How a small designed protein meets ribosomal protein L30

What is the target? It is the 50S ribosomal protein L30 from the Terrabacteria group, a component of the large subunit of the bacterial ribosome. The binder is a single designed chain of 90 residues. All the structures described here are computed models, and every change in binding is a prediction; none has been measured.

The target sequence is: MVVDQQIKVTLVRSVIGNTERQRASARSLGLTRVNKSVVHPDRPEIRGMIRAIQHLVRVESVAPAEGAAEAQSAPEATAAKTEGANE

The starting binder sequence is: SLMNTKRIAKNLIRGAIARLGNSPDGKSKAYKTGRGDLEQLKIAIDDADSMKELTEVVYEHRGDFMRAYKNEPKLLKVVLDMFALVIAAL

Computed backbone of the complex, before any changes:
Amino acid sequence: MVVDQQIKVTLVRSVIGNTERQRASARSLGLTRVNKSVVHPDRPEIRGMIRAIQHLVRVESVAPAEGAAEAQSAPEATAAKTEGANE
Amino acid sequence: SLMNTKRIAKNLIRGAIARLGNSPDGKSKAYKTGRGDLEQLKIAIDDADSMKELTEVVYEHRGDFMRAYKNEPKLLKVVLDMFALVIAAL
């Protein structure tokens, strides 16, 4: 079966001074130090945790999803606003 | 040793958590957030794989606390006194 798109999540800002919920989201993602990265499947529960701390992280696609290799699009990119237009 | 230094650091951090909790301001948002940040520091310390990495974690977090709590001088004094003891143990 087509596997989920993988995303690389990098903690780019410290969690220090943020709410307990935001720290917990970072910990659940495995982000314990600034500049450390973890790879996760691009699933709604992962995206929910990322949304809670989106000001602290950078998200990058790791492997191309089924489809156009040149687009490097994740399956969720088509659900947002990117419809093959340039980004 | 790395394990012994981690144990000492975590004990000092627990002491700082207790001191913030026993402060007259201990129920304030800033002090609750500060205690949560100290719990996070213990986790980051456990994640270090060498004395070099442990040292980096400690200094990075000291800077993070100074920036995040610059307007909380009483809280910062407790935290920075703790960091001074941790650094002495490195």
């Amino acid at each position: 079966m087509v596997v989920d798109q993988q995303i690389k999540v990098t903690l780019v800002r410290s969690v220090i001074g943020n709410t307990e919920r935001q720290r917990a989201s970072a910990r659940s993602l495995g982000l314990t130090r600034v500049n450390k990265s973890v790879v996760h499947p691009d699933r709604p529960e992962i995206r929910g945790m990322i949304r809670a701390i989106q000001h602290l992280v950078r998200v990058e696609s790791v492997a191309p999803a089924e489809g156009a290799a040149e687009a490097q699009s994740a399956p969720e990119a088509t659900a947002a606003k990117t419809e093959g237009a340039n980004e | 040793s790395l394990m012994n230094t981690k144990r000492i650091a975590k004990n000092l951090i627990r002491g700082a958590i207790a001191r913030l909790g026993n402060s007259p301001d201990g129920k304030s948002k800033a002090y609750k957030t500060g205690r949560g940040d100290l719990e996070q520091l213990k986790i980051a310390i456990d994640d270090a794989d060498s004395m070099k990495e442990l040292t980096e974690v400690v200094y990075e977090h000291r800077g993070d606390f100074m920036r995040a709590y610059k307007n909380e001088p009483k809280l910062l004094k407790v935290v920075l006194d703790m960091f001074a003891l941790v650094i002495a143990a490195l």

Where does the binder sit? It covers a loop of the target running from S14 to T19, the nearby helix residues E20, R23, A26 and R27, and a second loop, L31 to R33. The site mixes a greasy spot, V15 and I16, with the positive charges of R23, R27 and R33. The binder meets it with two helices. On its helix 2, T33 touches target G17, D37 pairs with target R23, Q40 rests on V15 and D47 hydrogen-bonds to T32. On its helix 3, E53, E56 and E60 form salt bridges with target R33, while H61, D64, F65 and A68 lie against I16. Each variant below changes one binder residue in the template, the best design so far.

Assess whether the T33N variant is likely to gain or lose affinity for the target. It is likely to gain affinity. T33, on helix 2, only touches target G17. N33 hydrogen-bonds to the backbone of N18 and to the side chain of R23. The probable reason is polarity: an amide can form hydrogen bonds here that threonine did not. N33 joins the template.

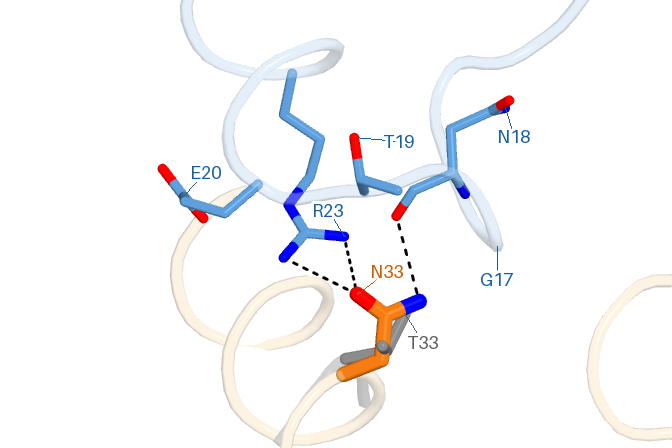
Close-up of T33N, with the old side chain in gray, the new one in orange and target residues G17, N18, T19, E20 and R23 in blue. Only one of the repeated predictions is pictured each time, with dashes for its possible hydrogen bonds; the text follows the consensus of the predictions, so the two can differ.

Rate D37P, one helical turn along from N33: helps, hurts, or neutral? It hurts, by prediction. D37 touches I16 and R23, hydrogen-bonds to the backbone of G17 and forms a salt bridge with R23. P37 keeps only the touching contacts, and N33 loses both of its hydrogen bonds. Binder Y69 picks up contacts with I16 and G17, but they don't appear to compensate. Proline has no charge to offer R23, which likely accounts for part of the loss. The template keeps D37.

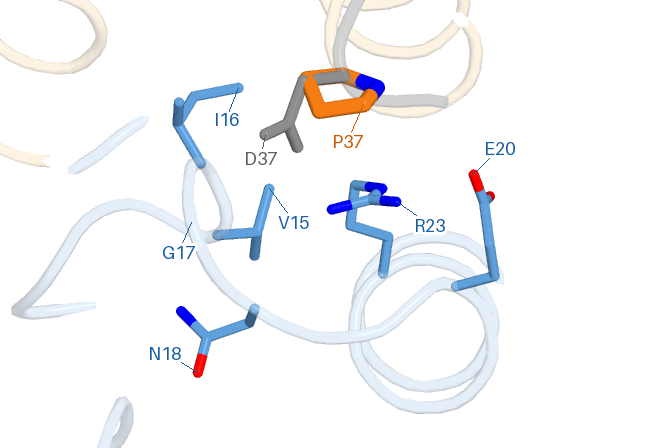
Close-up of D37P, with target residues V15, I16, G17, N18, E20 and R23.

What does D37E do to binding, given that it keeps the negative charge? It is predicted to weaken binding by a large margin. The model gives no reliable placement for the variant, so there are no new contacts to compare with the old ones. Glutamate is one carbon longer than aspartate, and that extra length may not fit where D37 meets both G17 and R23. The template is unchanged.

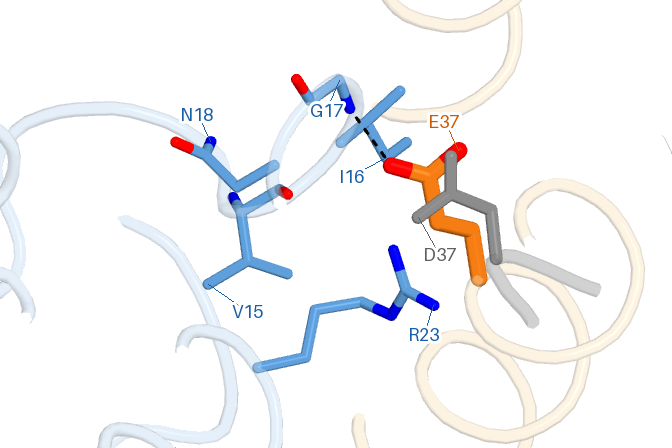
Close-up of D37E, with target residues V15, I16, G17, N18 and R23.

Can you please tell me, is the R67N variant better, worse, or the same as the template for binding the target? About the same, according to the prediction. R67 is on helix 3 and has no lasting contact with the target; neither does N67. With nothing gained or lost at the interface, a flat result is unsurprising. R67 stays.

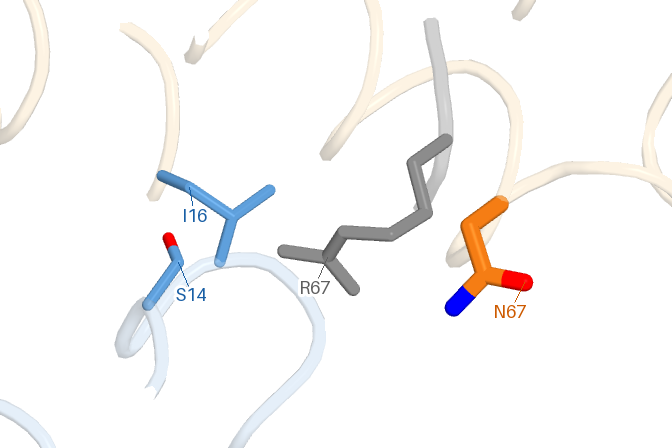
Close-up of R67N, with target residues S14 and I16.

Is the E60L variant a weaker or stronger partner for the target? Apparently neither; predicted binding is about level. E60, on helix 3, forms a salt bridge with target R33. L60 gives that up and rests on V34 instead, greasy against greasy. The surroundings shift too: E56 loses its own salt bridge with R33 and Q40 its contacts with R23 and R27, while D47 gains contacts with R33 and I43 touches T32. The gains and losses may roughly cancel. E60 stays.

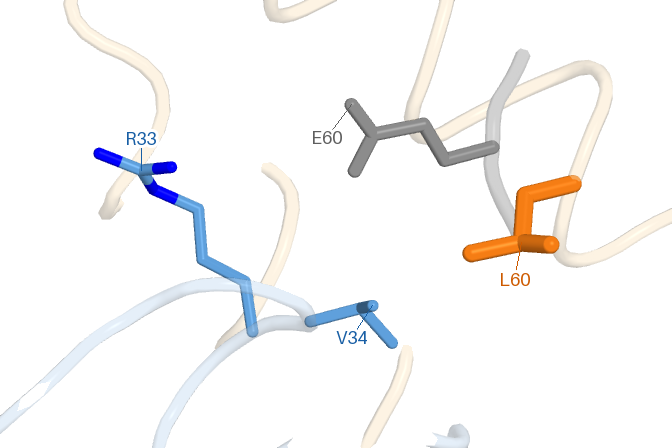
Close-up of E60L, with target residues R33 and V34.

Assess whether the Q40F variant is likely to gain or lose affinity for the target. It is likely to gain affinity. Q40, in the middle of helix 2, touches V15 and R23 and hydrogen-bonds to R27. F40 loses that hydrogen bond but lies against V15, R23, R27 and T32 together. A large aromatic ring probably suits this spot because it can cover the greasy valine and the flat arginine side chains at once. F40 joins N33 in the template.

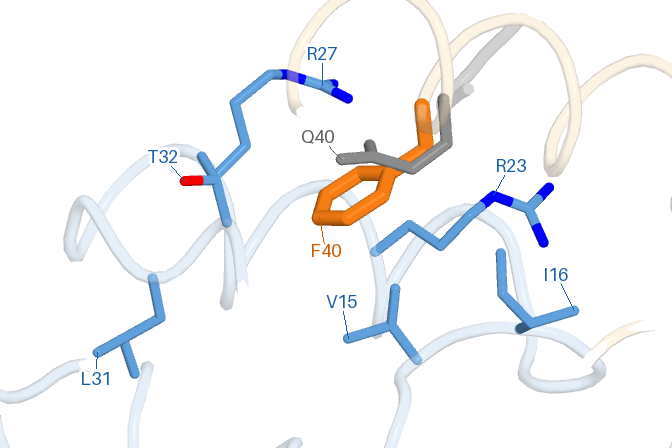
Close-up of Q40F, with target residues V15, I16, R23, R27, L31 and T32.

Rate D37L, which puts a greasy side chain where the aspartate was: helps, hurts, or neutral? It hurts, and the predicted loss is large. As with D37E, the model can't place the variant reliably, so its contacts can't be read. Leucine is close to aspartate in size but carries no charge, so it cannot form the salt bridge with target R23. D37 remains in the template.

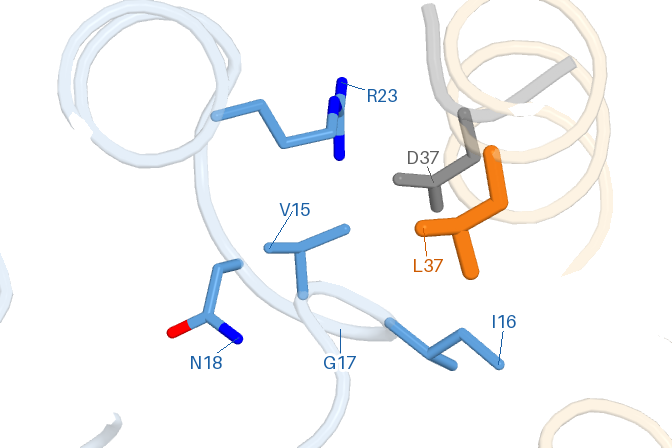
Close-up of D37L, with target residues V15, I16, G17, N18 and R23.

What does D47T do to binding? Nothing notable; predicted binding holds steady. D47, near the end of helix 2, hydrogen-bonds to target T32 and forms a salt bridge with K36. T47 has little more than a glancing contact with T32. Since losing both interactions costs so little in the prediction, they probably contribute little. D47 stays.

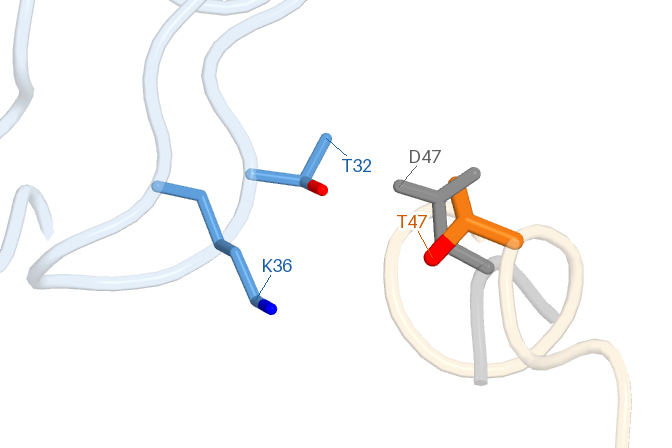
Close-up of D47T, with target residues T32 and K36.

Can you please tell me, is the F40I variant better, worse, or the same as the template for binding the target? Far worse, by prediction. F40 covers V15, R23, R27 and T32; I40 reaches only V15 and R23. The hydrogen bond from the backbone of binder G36 to R23 disappears as well. Isoleucine is greasy but smaller and not aromatic, so it likely leaves part of the surface uncovered. F40 is kept.

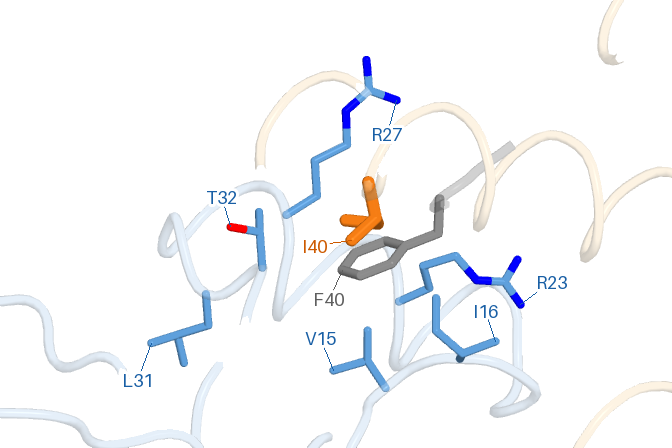
Close-up of F40I, with target residues V15, I16, R23, R27, L31 and T32.

Is the I43T variant a weaker or stronger partner for the target? Apparently neither, in the prediction. I43 sits on helix 2, one turn after F40, and rests against target R27. T43 does the same. Threonine is similar in shape to isoleucine though more polar, which may be why the contact survives. The template keeps I43.

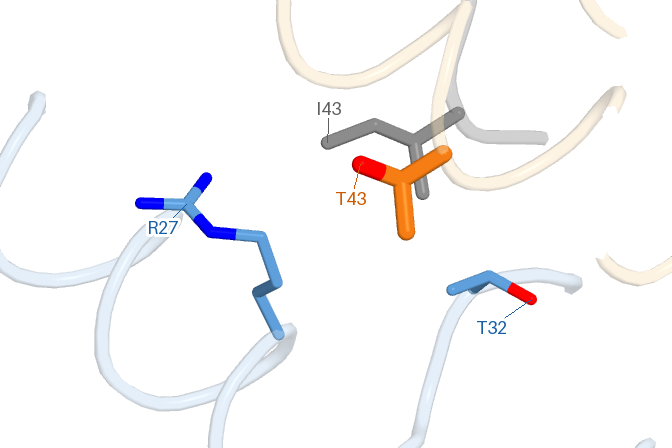
Close-up of I43T, with target residues R27 and T32.

Assess whether the E53R variant is likely to gain or lose affinity for the target. It is likely to lose affinity. E53, at the start of the binder's helix 3 contacts, forms a salt bridge with target R33. R53 puts a second positive charge beside it, and E56 and V57 lose their contacts with R33 too. Repulsion between like charges is the likely cause. E53 stays.

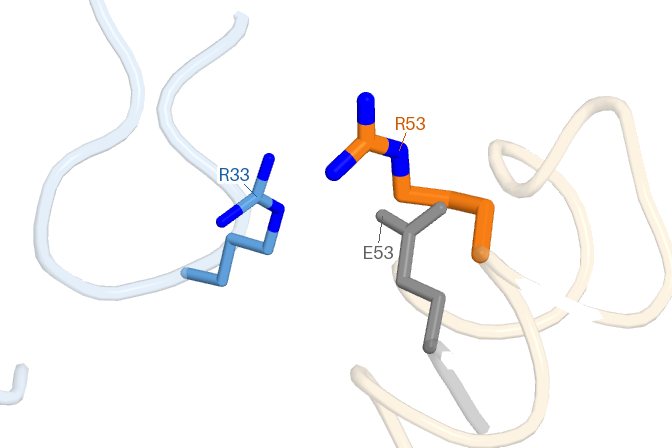
Close-up of E53R, with target residue R33.

Rate N33Q: helps, hurts, or neutral? It hurts, by prediction. N33 bonds to the backbone of N18 and to R23. Q33 carries the same amide on a longer side chain, and makes just one hydrogen bond, to the backbone of G17. The extra length probably puts the amide in a less useful place. N33 stays.

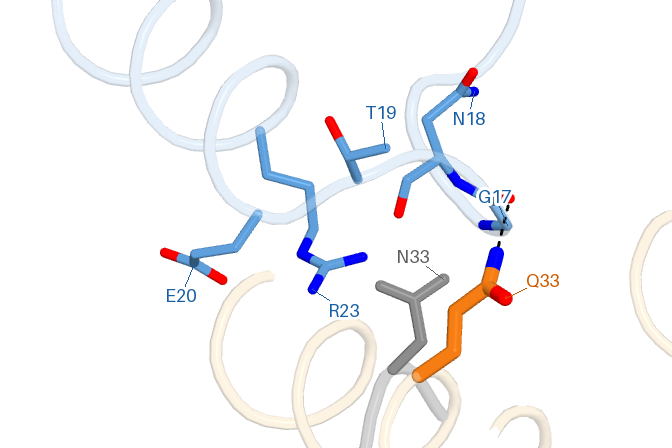
Close-up of N33Q, with target residues G17, N18, T19, E20 and R23.

What does F40H do to binding? It is predicted to weaken it. H40 still touches V15 and T32, but no longer R23 or R27. Histidine is aromatic like phenylalanine, but smaller and more polar, so it probably makes a poorer cover for this surface. F40 is kept again.

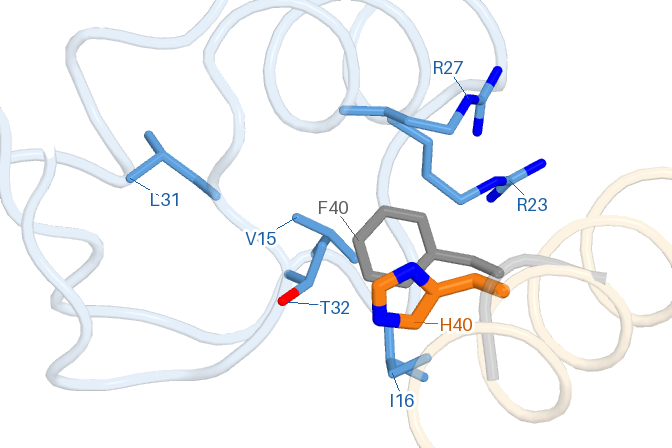
Close-up of F40H, with target residues V15, I16, R23, R27, L31 and T32.

Can you please tell me, is the H61Y variant better, worse, or the same as the template for binding the target? Better, by prediction. H61, on helix 3, rests against I16. Y61 keeps that contact and adds a hydrogen bond to the backbone of T32. Tyrosine is larger and carries a hydroxyl group, which likely lets it serve both neighbors. Y61 joins N33 and F40 in the template.

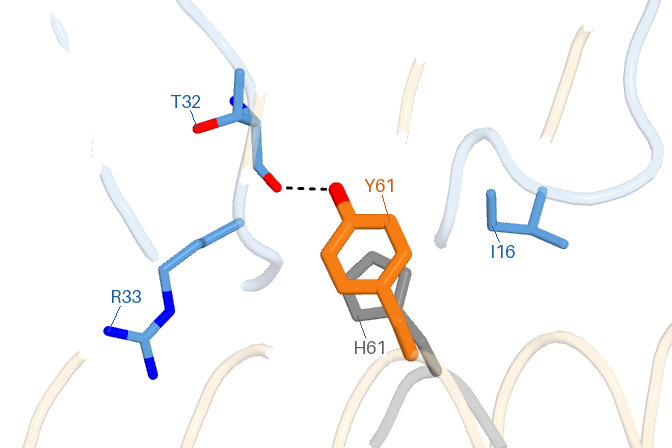
Close-up of H61Y, with target residues I16, T32 and R33.

Is the E53R variant a weaker or stronger partner now that the template carries Y61? Apparently neither this time; predicted binding is about the same. R53 again sits near the like charge of R33, and V57 again loses its contact there. But R53 now also rests against R33, E56 keeps its salt bridge, and D47 touches T32 and pairs with K36. Those differences may offset the repulsion, though the two results together leave the cost of this replacement uncertain. E53 stays.

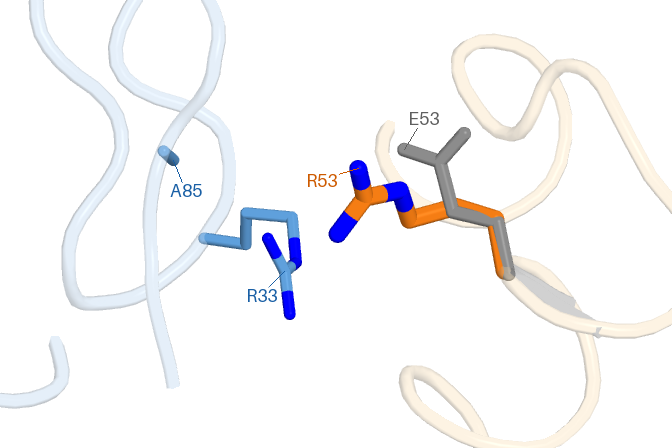
Close-up of E53R on the newer template, with the old binder laid onto the new pose and target residues R33 and A85.

Assess whether the I43D variant is likely to gain or lose affinity for the target. It is likely to lose affinity. I43 rests against R27, and D43 forms a salt bridge with it. On paper an opposite charge should suit an arginine, so the contacts don't explain this loss. I43 stays.

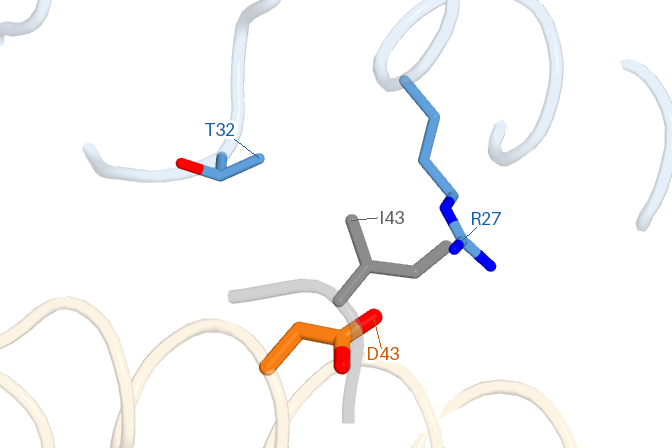
Close-up of I43D, with target residues R27 and T32.

Rate F65Y, on helix 3 beside the greasy spot: helps, hurts, or neutral? It hurts, and the predicted loss is large. Y65 still touches I16 as F65 did, while E60 loses its salt bridge with R33. That lost bridge alone seems too little to explain the drop, since E60L also removed it at no clear cost. The added hydroxyl may be unwelcome in greasy surroundings. F65 stays.

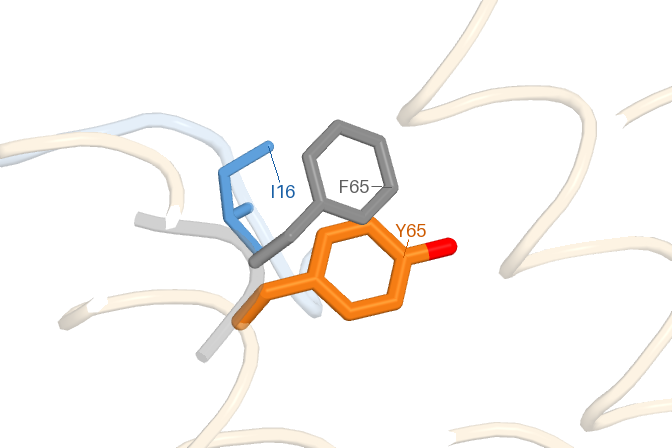
Close-up of F65Y, with target residue I16.

Which design comes out best? It is the template carrying T33N/Q40F/H61Y, predicted to bind far better than the starting design, with a confidently modeled interface.

The final binder sequence is: SLMNTKRIAKNLIRGAIARLGNSPDGKSKAYKNGRGDLEFLKIAIDDADSMKELTEVVYEYRGDFMRAYKNEPKLLKVVLDMFALVIAAL

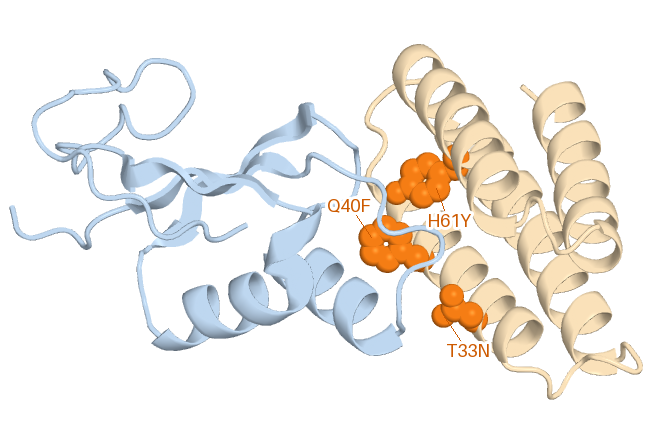
The whole final complex, with the target in pale blue, the binder in pale orange and the side chains that differ from the start as orange spheres.

What, then, does this target want from a binder? The predictions favor a short, negatively charged aspartate at position 37, facing R23 and G17; proline, glutamate and leucine all do worse there. They favor asparagine at 33, ahead of both threonine and the longer glutamine. At 40 they favor a large, greasy aromatic ring over V15, R23, R27 and T32, with glutamine, isoleucine and histidine all falling short. At 61, tyrosine is preferred to histidine, and at 65 phenylalanine is preferred to tyrosine, against the same I16.

Other positions are more forgiving. Position 43 accepts isoleucine or threonine but not aspartate, even though R27 is close by. Threonine at 47, leucine at 60 and asparagine at 67 make little difference. The acidic residues facing R33 make sense by charge, yet no single one is shown to be essential: arginine at 53 is costly on one template and neutral on the next. The safest course is to avoid adding positive charge near R33, to leave D37 alone, and to keep the ring at 40 large and greasy. D64 and A68 also touch the target, but no replacement tests them, so their importance remains open.